# Side-chain replacements in a minibinder against a ferric uptake regulation protein

The target was a ferric uptake regulation protein from candidate division Zixibacteria: MHKTLGTFAKYLKAQKLKFTKERGAVLQEMFLHRGHLEAEDLLYSLRRKKKGASRATVYRTLELLMDSGIVRKVDLGHGHSHYELVLDHPHHEHMVCVNCGKVLEFSDKKIEMALKRLCKKSRFEHTSHHFQVFGYCDKCRRTKTQEE

The starting design was a 66-residue minibinder: MQEIIEELKRRGATLIDISQEEEVKSYLFRYPLPNGRYLEISVARVKHSDGSTEIFIFIYERDENQ

Modelled complex:
Amino acid sequence: MHKTLGTFAKYLKAQKLKFTKERGAVLQEMFLHRGHLEAEDLLYSLRRKKKGASRATVYRTLELLMDSGIVRKVDLGHGHSHYELVLDHPHHEHMVCVNCGKVLEFSDKKIEMALKRLCKKSRFEHTSHHFQVFGYCDKCRRTKTQEE
Amino acid sequence: MQEIIEELKRRGATLIDISQEEEVKSYLFRYPLPNGRYLEISVARVKHSDGSTEIFIFIYERDENQ
């Protein structure tokens, strides 16, 4: 994680782009969040802190961060995409309620080990994965059972 | 910057790594917590294209098994 800013600077130089204050502010705001966030939440947070990043700058910087492998886009299955730092957060697995959209985040070392083992077997370099469970939360499960 | 680094050391944080890439210099510290947990503290200095500098400090709680 301490090398993320340097990695971004190196990527920007390779793309013949500058490490501007606006781009730094976007990345800093990503560091300050511990969970998933949407681009609009990021924009709102930056405006509240008067950091001056435009909407176009925020979205373009997120693209640069994704292309550099620093950030990944996460589809939570409810029509909204979230962004998170790859280097500072291990993969988050999600249970998504198909009825109400409730999301339960979890992490399981046995799942991570199985994915690493399978990738190693195939000589496949694992960089990321997307693992979601769709079903019904406790409340919706009880309601579904009663109505059936 | 140097004052932040020396204060972290004085408070018991251990310097783990120093990194320099382009206009970014960063320091990684570990500060021990009970039961095999620790704080991972990143201090980075960035020189921006307009000549100004910013210091970033991030603190994360980690488990030694992660």

The site lay mostly near the target's N-terminus, taking in M1 and H2, a helical stretch from K3 to K13, the K18–T20 loop, a second helical stretch from K21 to F31, and loop residues R34 and P90. Nothing was measured in the lab; every structure and every outcome was computed. Each step was made on, and compared with, the best design so far, called the working design.

## Step 1: F58Q

The binder's F58, on strand 4, had no contacts to assign, because the starting design could not be placed reliably on the target. F58Q was predicted to make it bind far better, and was carried forward. Q58 packed against the target's M1 and F31 and hydrogen-bonded to the F31 backbone. An amide can make that bond where a phenyl ring cannot, which may have helped settle the pose.

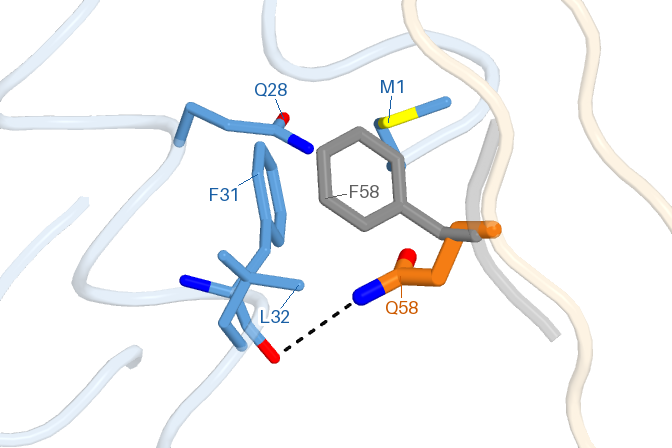
F58Q near the target's M1, Q28, F31 and L32, with the old side chain gray, the new one orange and target residues blue. The close-ups each come from a single predicted structure, whose polar contacts are dashed; a bond that most other predictions lack is treated as absent in the text.

## Step 2: H48F and Q58F

H48, on strand 3, lay against the target's F19, T20 and K21 and hydrogen-bonded to the F19 backbone, while Q58 held M1 and F31. With phenylalanine at both positions, the complex was expected to form about as readily, and the working design stood. F48 gave up the hydrogen bond but reached the target's G24, and F58 rested on Q28, F31 and L32. Since F58 had accompanied an undefined pose at the start, the new ring at 48 may have offset its return.

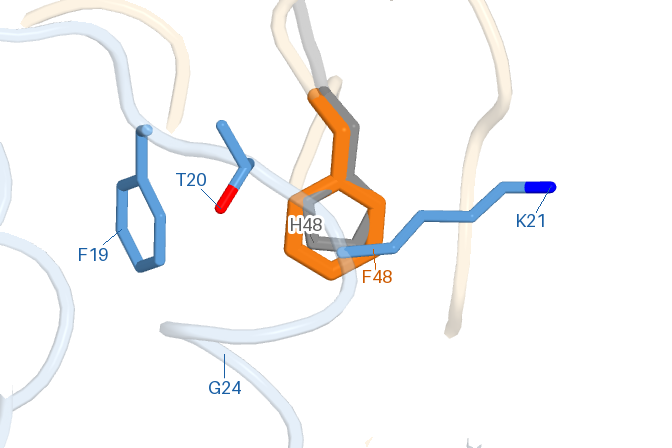
H48F beside the target's F19, T20, K21 and G24.

## Step 3: S42A and A44K

On strand 3, S42 grazed the target's M1 and H2, and A44 grazed M1 and L5. The replacements shifted predicted binding very unfavorably and were dropped. No reliable pose remained. A long, charged lysine may have fitted poorly beside hydrophobic M1 and L5, though the lost serine hydroxyl could also have mattered.

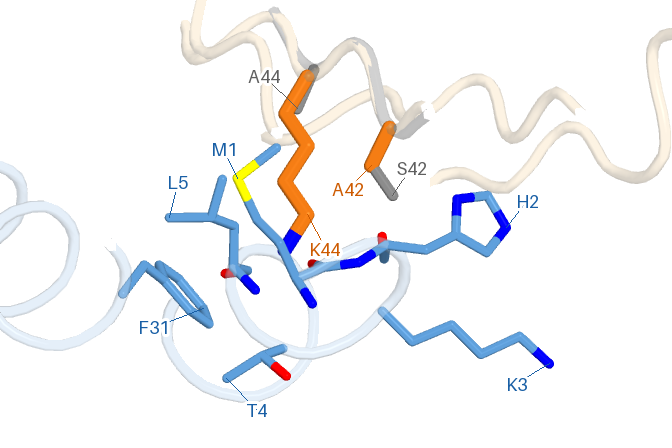
A44K and S42A, laid onto the earlier design's pose, near the target's M1, H2 and L5.

## Step 4: H48F and E54H

H48 still sat on the target's F19–K21 stretch, and E54, on strand 4, only brushed the target's K51. Together the replacements were predicted to make the design bind better, and both were kept. F48 again extended to G24, H54 hydrogen-bonded to the target's Q28, and the binder's V46 and F56 picked up L5 and F31, respectively. Glycine leaves a helix surface open to a flat ring, which plausibly suited F48, but either replacement could have supplied the gain.

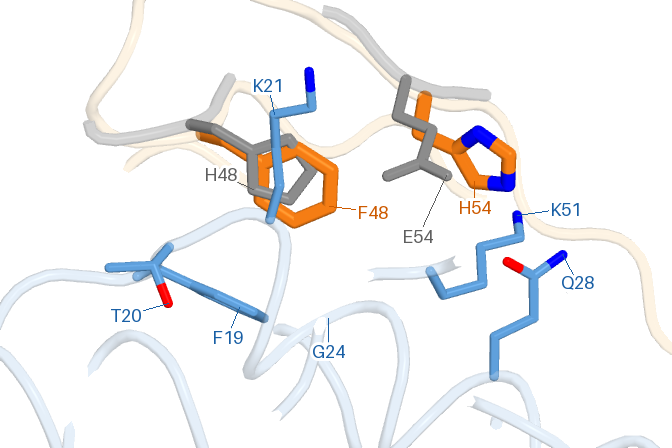
H48F and E54H with the target's F19–K21, G24, Q28 and K51.

## Step 5: F48I and R62H

F48 covered the target's F19, T20, K21 and G24, while R62, on strand 4, just reached the target's D88. With these replacements the complex was expected to form far less readily, so neither was kept. I48 fell short of G24, H62 had no steady partner, and the binder's D50 lost its salt bridge with the target's K21. A branched side chain may have been a poor substitute for the ring, although R62H could share the blame.

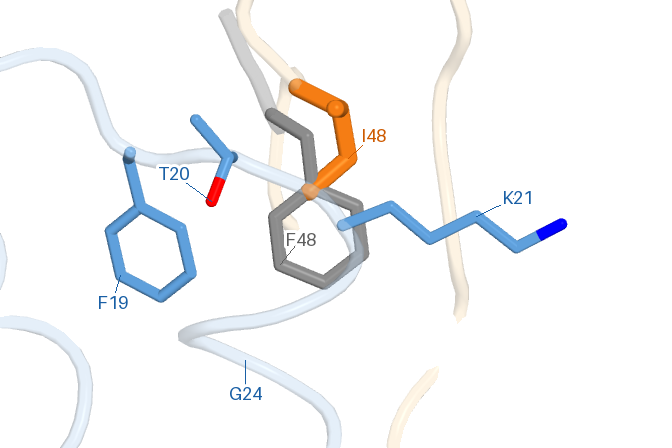
F48I against the target's F19, T20, K21 and G24.

## Step 6: S19L and F48Y

The binder's S19, on strand 1, made only glancing contact with the target's H2 and K3, and F48 occupied its patch from F19 to G24. The pair shifted predicted binding favorably, and both entered the working design. L19 packed properly against H2 and K3, while Y48 kept the same partners as phenylalanine. Leucine's added nonpolar surface offered the more visible explanation, but a contribution from the tyrosine hydroxyl could not be excluded.

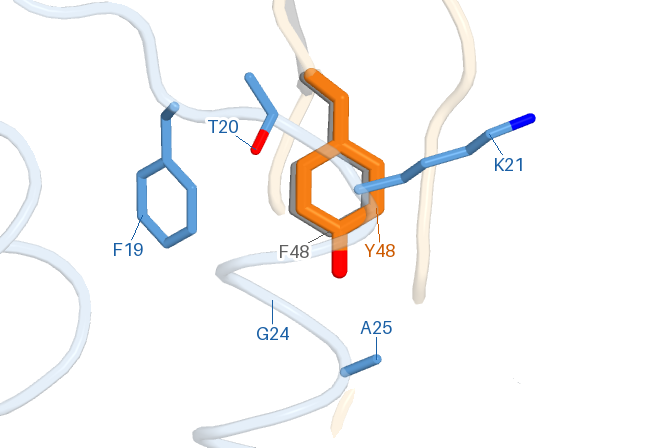
F48Y near the target's F19–K21, G24 and A25.

## Step 7: V46L and Y48M

V46, on strand 3, packed on the target's L5 and F19, next to the patch under Y48. The two replacements were predicted to make the design bind far worse, and were discarded. The binder no longer had a well-defined position. Leucine might have crowded a space that suited valine, or flexible methionine might have failed to stand in for a rigid ring.

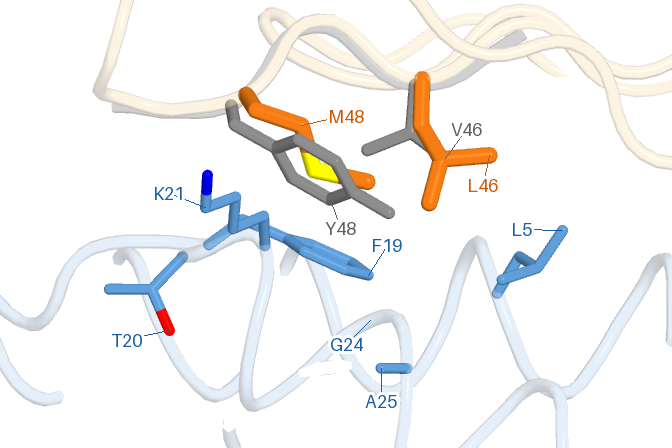
Y48M and V46L with the target's L5, F19–K21 and G24.

## Step 8: E21R

The binder's E21, on strand 1, lay against the target's G6 and K10. After E21R the complex was expected to form about as readily, and glutamate stayed. R21 retained G6 and traded the K10 contact for a hydrogen bond to T7. That a charge reversal mattered so little suggested that this position did not depend on pairing with the lysine.

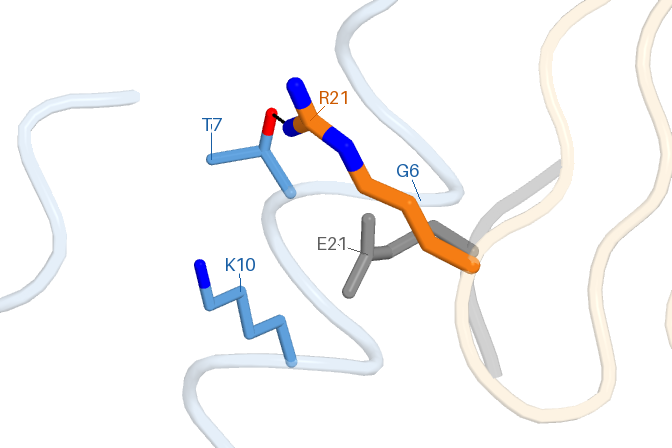
E21R beside the target's G6, T7 and K10.

## Step 9: A44L and S49D

A44 lightly touched the target's M1 and L5. The binder's loop residue S49 packed on K18 and shared a backbone-to-backbone hydrogen bond with the target's F19. These replacements moved predicted binding sharply in the unfavorable direction and were not retained. No dependable pose emerged. Leucine may have been too bulky at 44, or aspartate may have disturbed the loop, despite the nearby positive charge of K18.

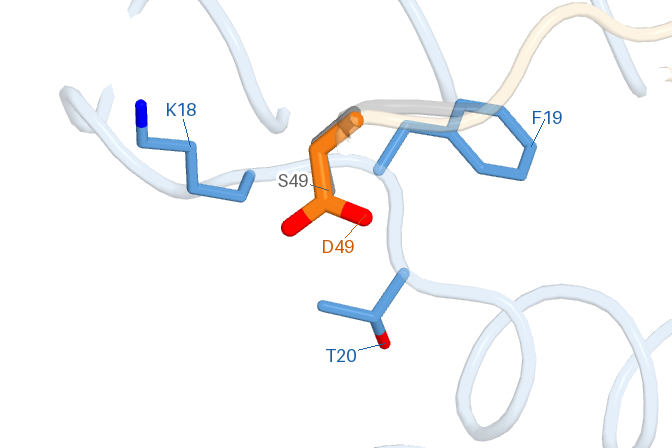
S49D next to the target's K18, F19 and T20.

## Step 10: F56L

F56, on strand 4, spanned the target's M1, L5, G24, Q28 and F31, linking the N-terminus with both helices. F56L alone was predicted to make the design bind worse, so phenylalanine remained. L56 kept M1, L5 and Q28 but missed G24 and F31, and the binder's L19 slipped off H2 and K3. Hydrophobicity was apparently not enough here without the ring's reach and shape.

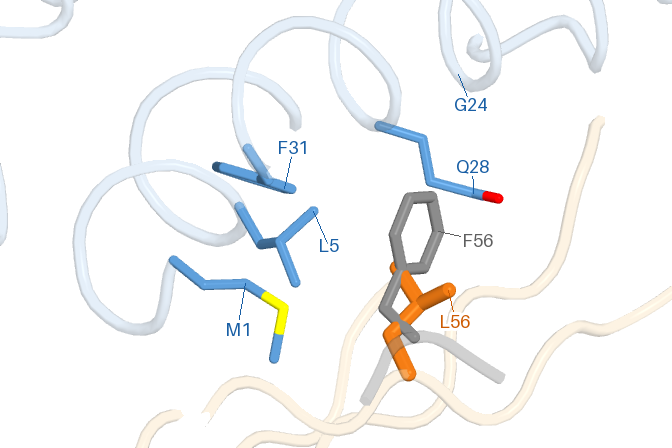
F56L among the target's M1, L5, G24, Q28 and F31.

## Step 11: S49P and F56W

S49 made its backbone bond to the target's F19, and F56 bridged the two helices. With proline and tryptophan in their places, the complex was expected to form less readily, and the variant was set aside. W56 kept all of phenylalanine's partners and added the target's L27. P49 packed on K18, F19 and T20, but the backbone bond was gone. Proline lacks an amide hydrogen and restricts the backbone, which could explain the decline, as could the larger ring nudging the binder out of position.

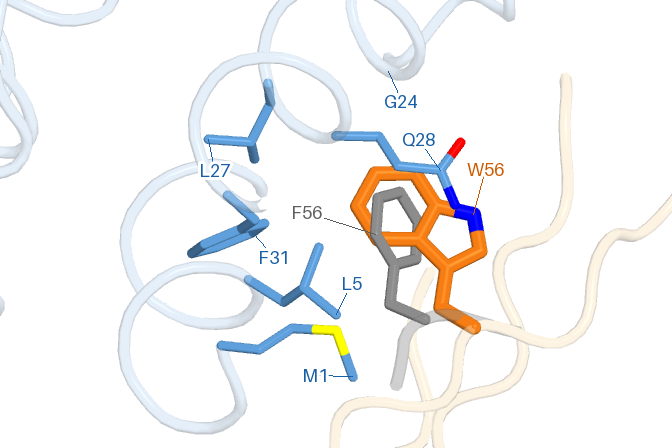
F56W among the target's M1, L5, G24, L27, Q28 and F31.

## Step 12: Y48A and Q58T

Y48 covered the target's F19–K21 and G24, and Q58 by now packed on M1 and hydrogen-bonded to its backbone. The replacements shifted predicted binding very unfavorably and were abandoned. A48 touched only K21, while T58 packed on M1 and F31 without the hydrogen bond. Losing the ring's broad footprint probably hurt, and threonine's shorter reach may have added to the cost.

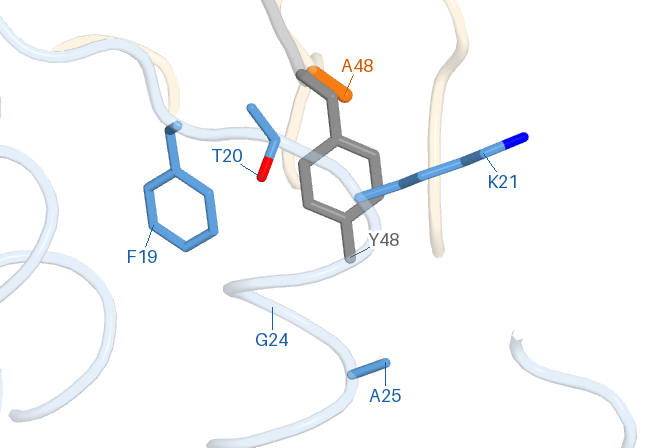
Y48A facing the target's F19–K21, G24 and A25.

## Step 13: L19Q and A44S

The binder's L19 rested on the target's H2 and K3, and A44 skimmed M1 and L5. These polar replacements were predicted to make the design bind worse, and were not adopted. Q19 held only K3, S44 grazed H2 and L5, and the binder's S26 and Q58 lost hydrogen bonds to H2 and M1, respectively. The grip on the target's N-terminus seemed to loosen, through either replacement or both.

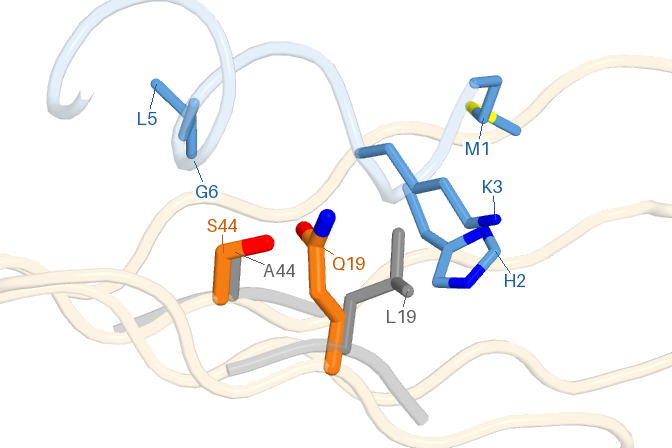
L19Q and A44S near the target's M1, H2, K3, L5 and G6.

## Step 14: S26Q and Y48W

S26, on strand 2, packed on the target's H2 and hydrogen-bonded to both its side chain and its backbone, while Y48 lay over F19–K21 and G24. The variant's complex was expected to form far less readily, and the working design was unchanged. The pose became uncertain. Glutamine may have been too long to reproduce serine's close-range bonds, or tryptophan too large for the patch.

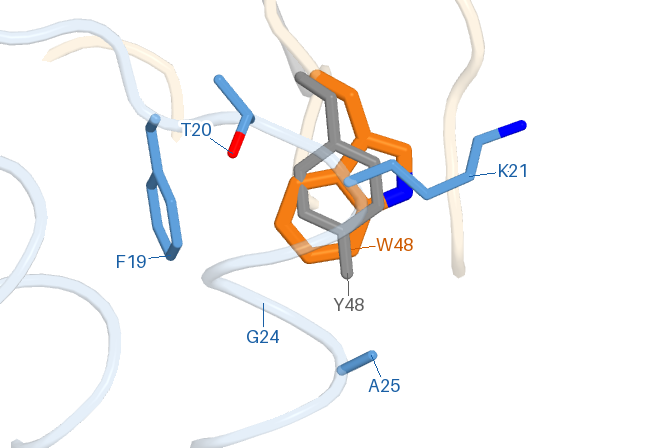
Y48W beside the target's F19–K21, G24 and A25.

## Step 15: A44F and Y60Q

A44 had only marginal contact with the target's M1 and L5, and Y60, on strand 4, leaned on R34. Predicted binding shifted very unfavorably, so both replacements were dropped. F44 packed on H2 and L5, and Q60 still met R34, but the binder's L19 left H2 and its E22 left A9 and K13. The added bulk may have displaced neighboring contacts, although the ring lost at 60 could also have counted.

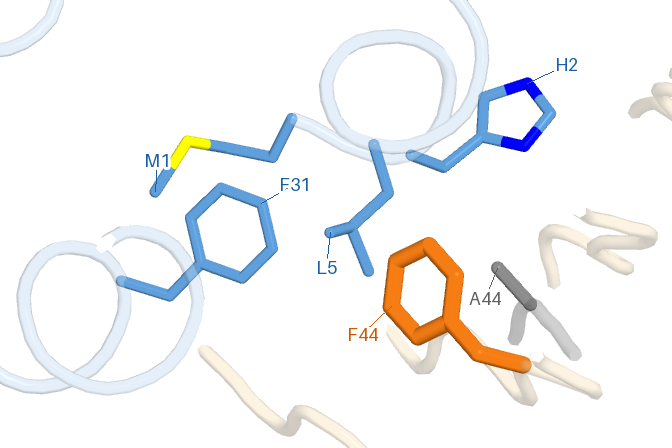
A44F near the target's M1, H2, L5 and F31.

## Step 16: S42Y and Y48D

S42 packed on the target's M1, and Y48 on F19–K21 and G24. The replacements were predicted to make the design bind far worse, and neither was retained. The binder could not be placed with any certainty. Aspartate offered little packing surface, even with the target's K21 close by, and tyrosine may have crowded M1.

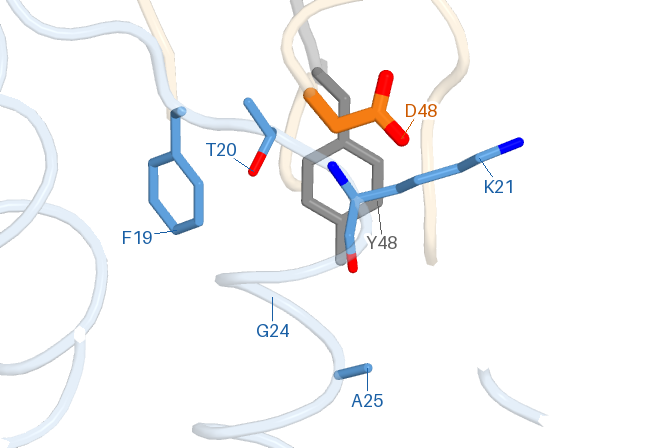
Y48D, laid onto the earlier design's pose, with the target's F19–K21, G24 and A25.

## Step 17: Y48A and I59T

Y48 held its usual patch, and I59, on strand 4, hydrogen-bonded through its backbone to the target's R34. With both replaced, the complex was expected to form far less readily, and the variant was discarded. A48 again reached only K21, and T59 had no lasting target contact. Y48A had now accompanied a large decline with two different partners, which implicated the missing ring without isolating it.

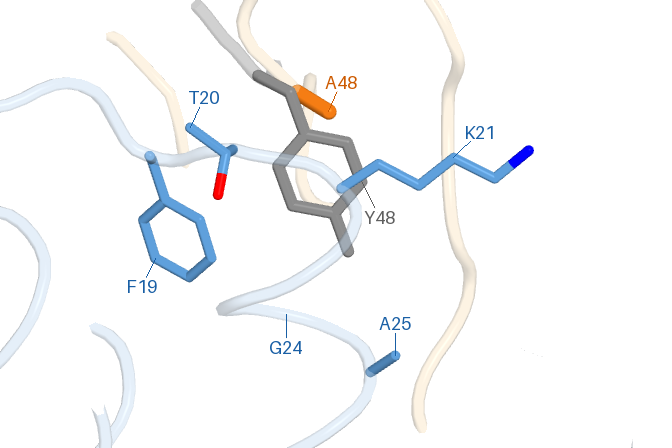
Y48A opposite the target's F19–K21, G24 and A25.

## Step 18: F56Q and Y60D

F56 lay among the target's M1, L5, G24, Q28 and F31, and Y60 against R34. The pair shifted predicted binding unfavorably and was not kept. Q56 retained only M1, while D60 formed a salt bridge with R34. In keeping with F56L, the lost aromatic packing was a likely cause, and the new charge pair did not rescue the variant.

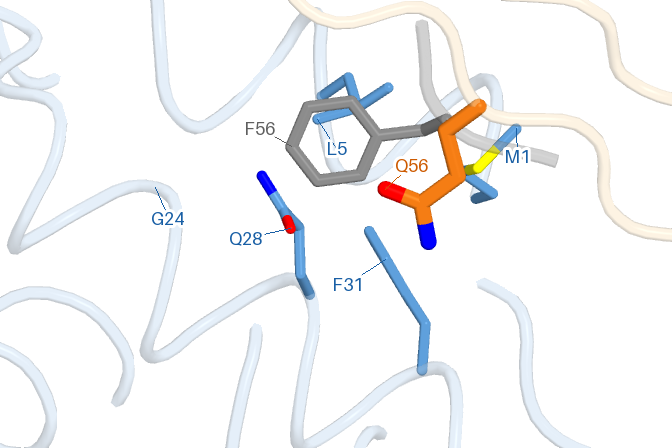
F56Q among the target's M1, L5, G24, Q28 and F31.

## The final design

The best design overall came from step 6 and differed from the start by S19L, H48Y, E54H and F58Q. It had a well-defined modelled interface and was predicted to bind far better than the start.

Its sequence was: MQEIIEELKRRGATLIDILQEEEVKSYLFRYPLPNGRYLEISVARVKYSDGSTHIFIQIYERDENQ

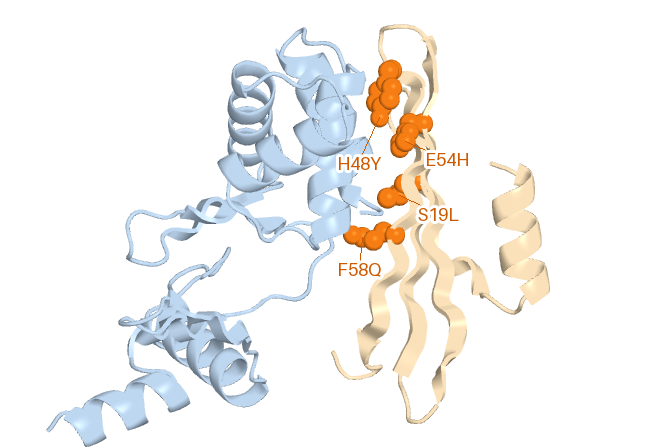
The final complex, with the target pale blue, the binder pale orange and the side chains that differ from the start as orange spheres.

## What this target wants from a binder

The predictions favored two aromatic anchors on the binder: phenylalanine at 56, reaching across the target's M1, L5, G24, Q28 and F31, and tyrosine or phenylalanine at 48, covering F19–K21 and G24. The case for 56 was the more direct, since 48 was never changed alone.

At the target's N-terminus they favored binder glutamine at 58, bonding to the target backbone, along with leucine at 19 and serine at 26 against H2. Of these, only glutamine's benefit was isolated. Binder V46 on L5 and F19, and the backbone bonds of S49 to F19 and I59 to R34, supported the interface, as did salt bridges from binder E22 and D50 to the target's K13 and K21. H54 came along with a gain but made no steady contact in the final model, and binder position 21 tolerated either charge.

The predictions argued against shrinking either aromatic anchor and, from paired replacements only, against tryptophan at either anchor, bulk at 42 or 44, and proline or aspartate at 49. Small residues seemed best suited to 42 and 44, where a light touch on the target did not appear to mean there was room to fill.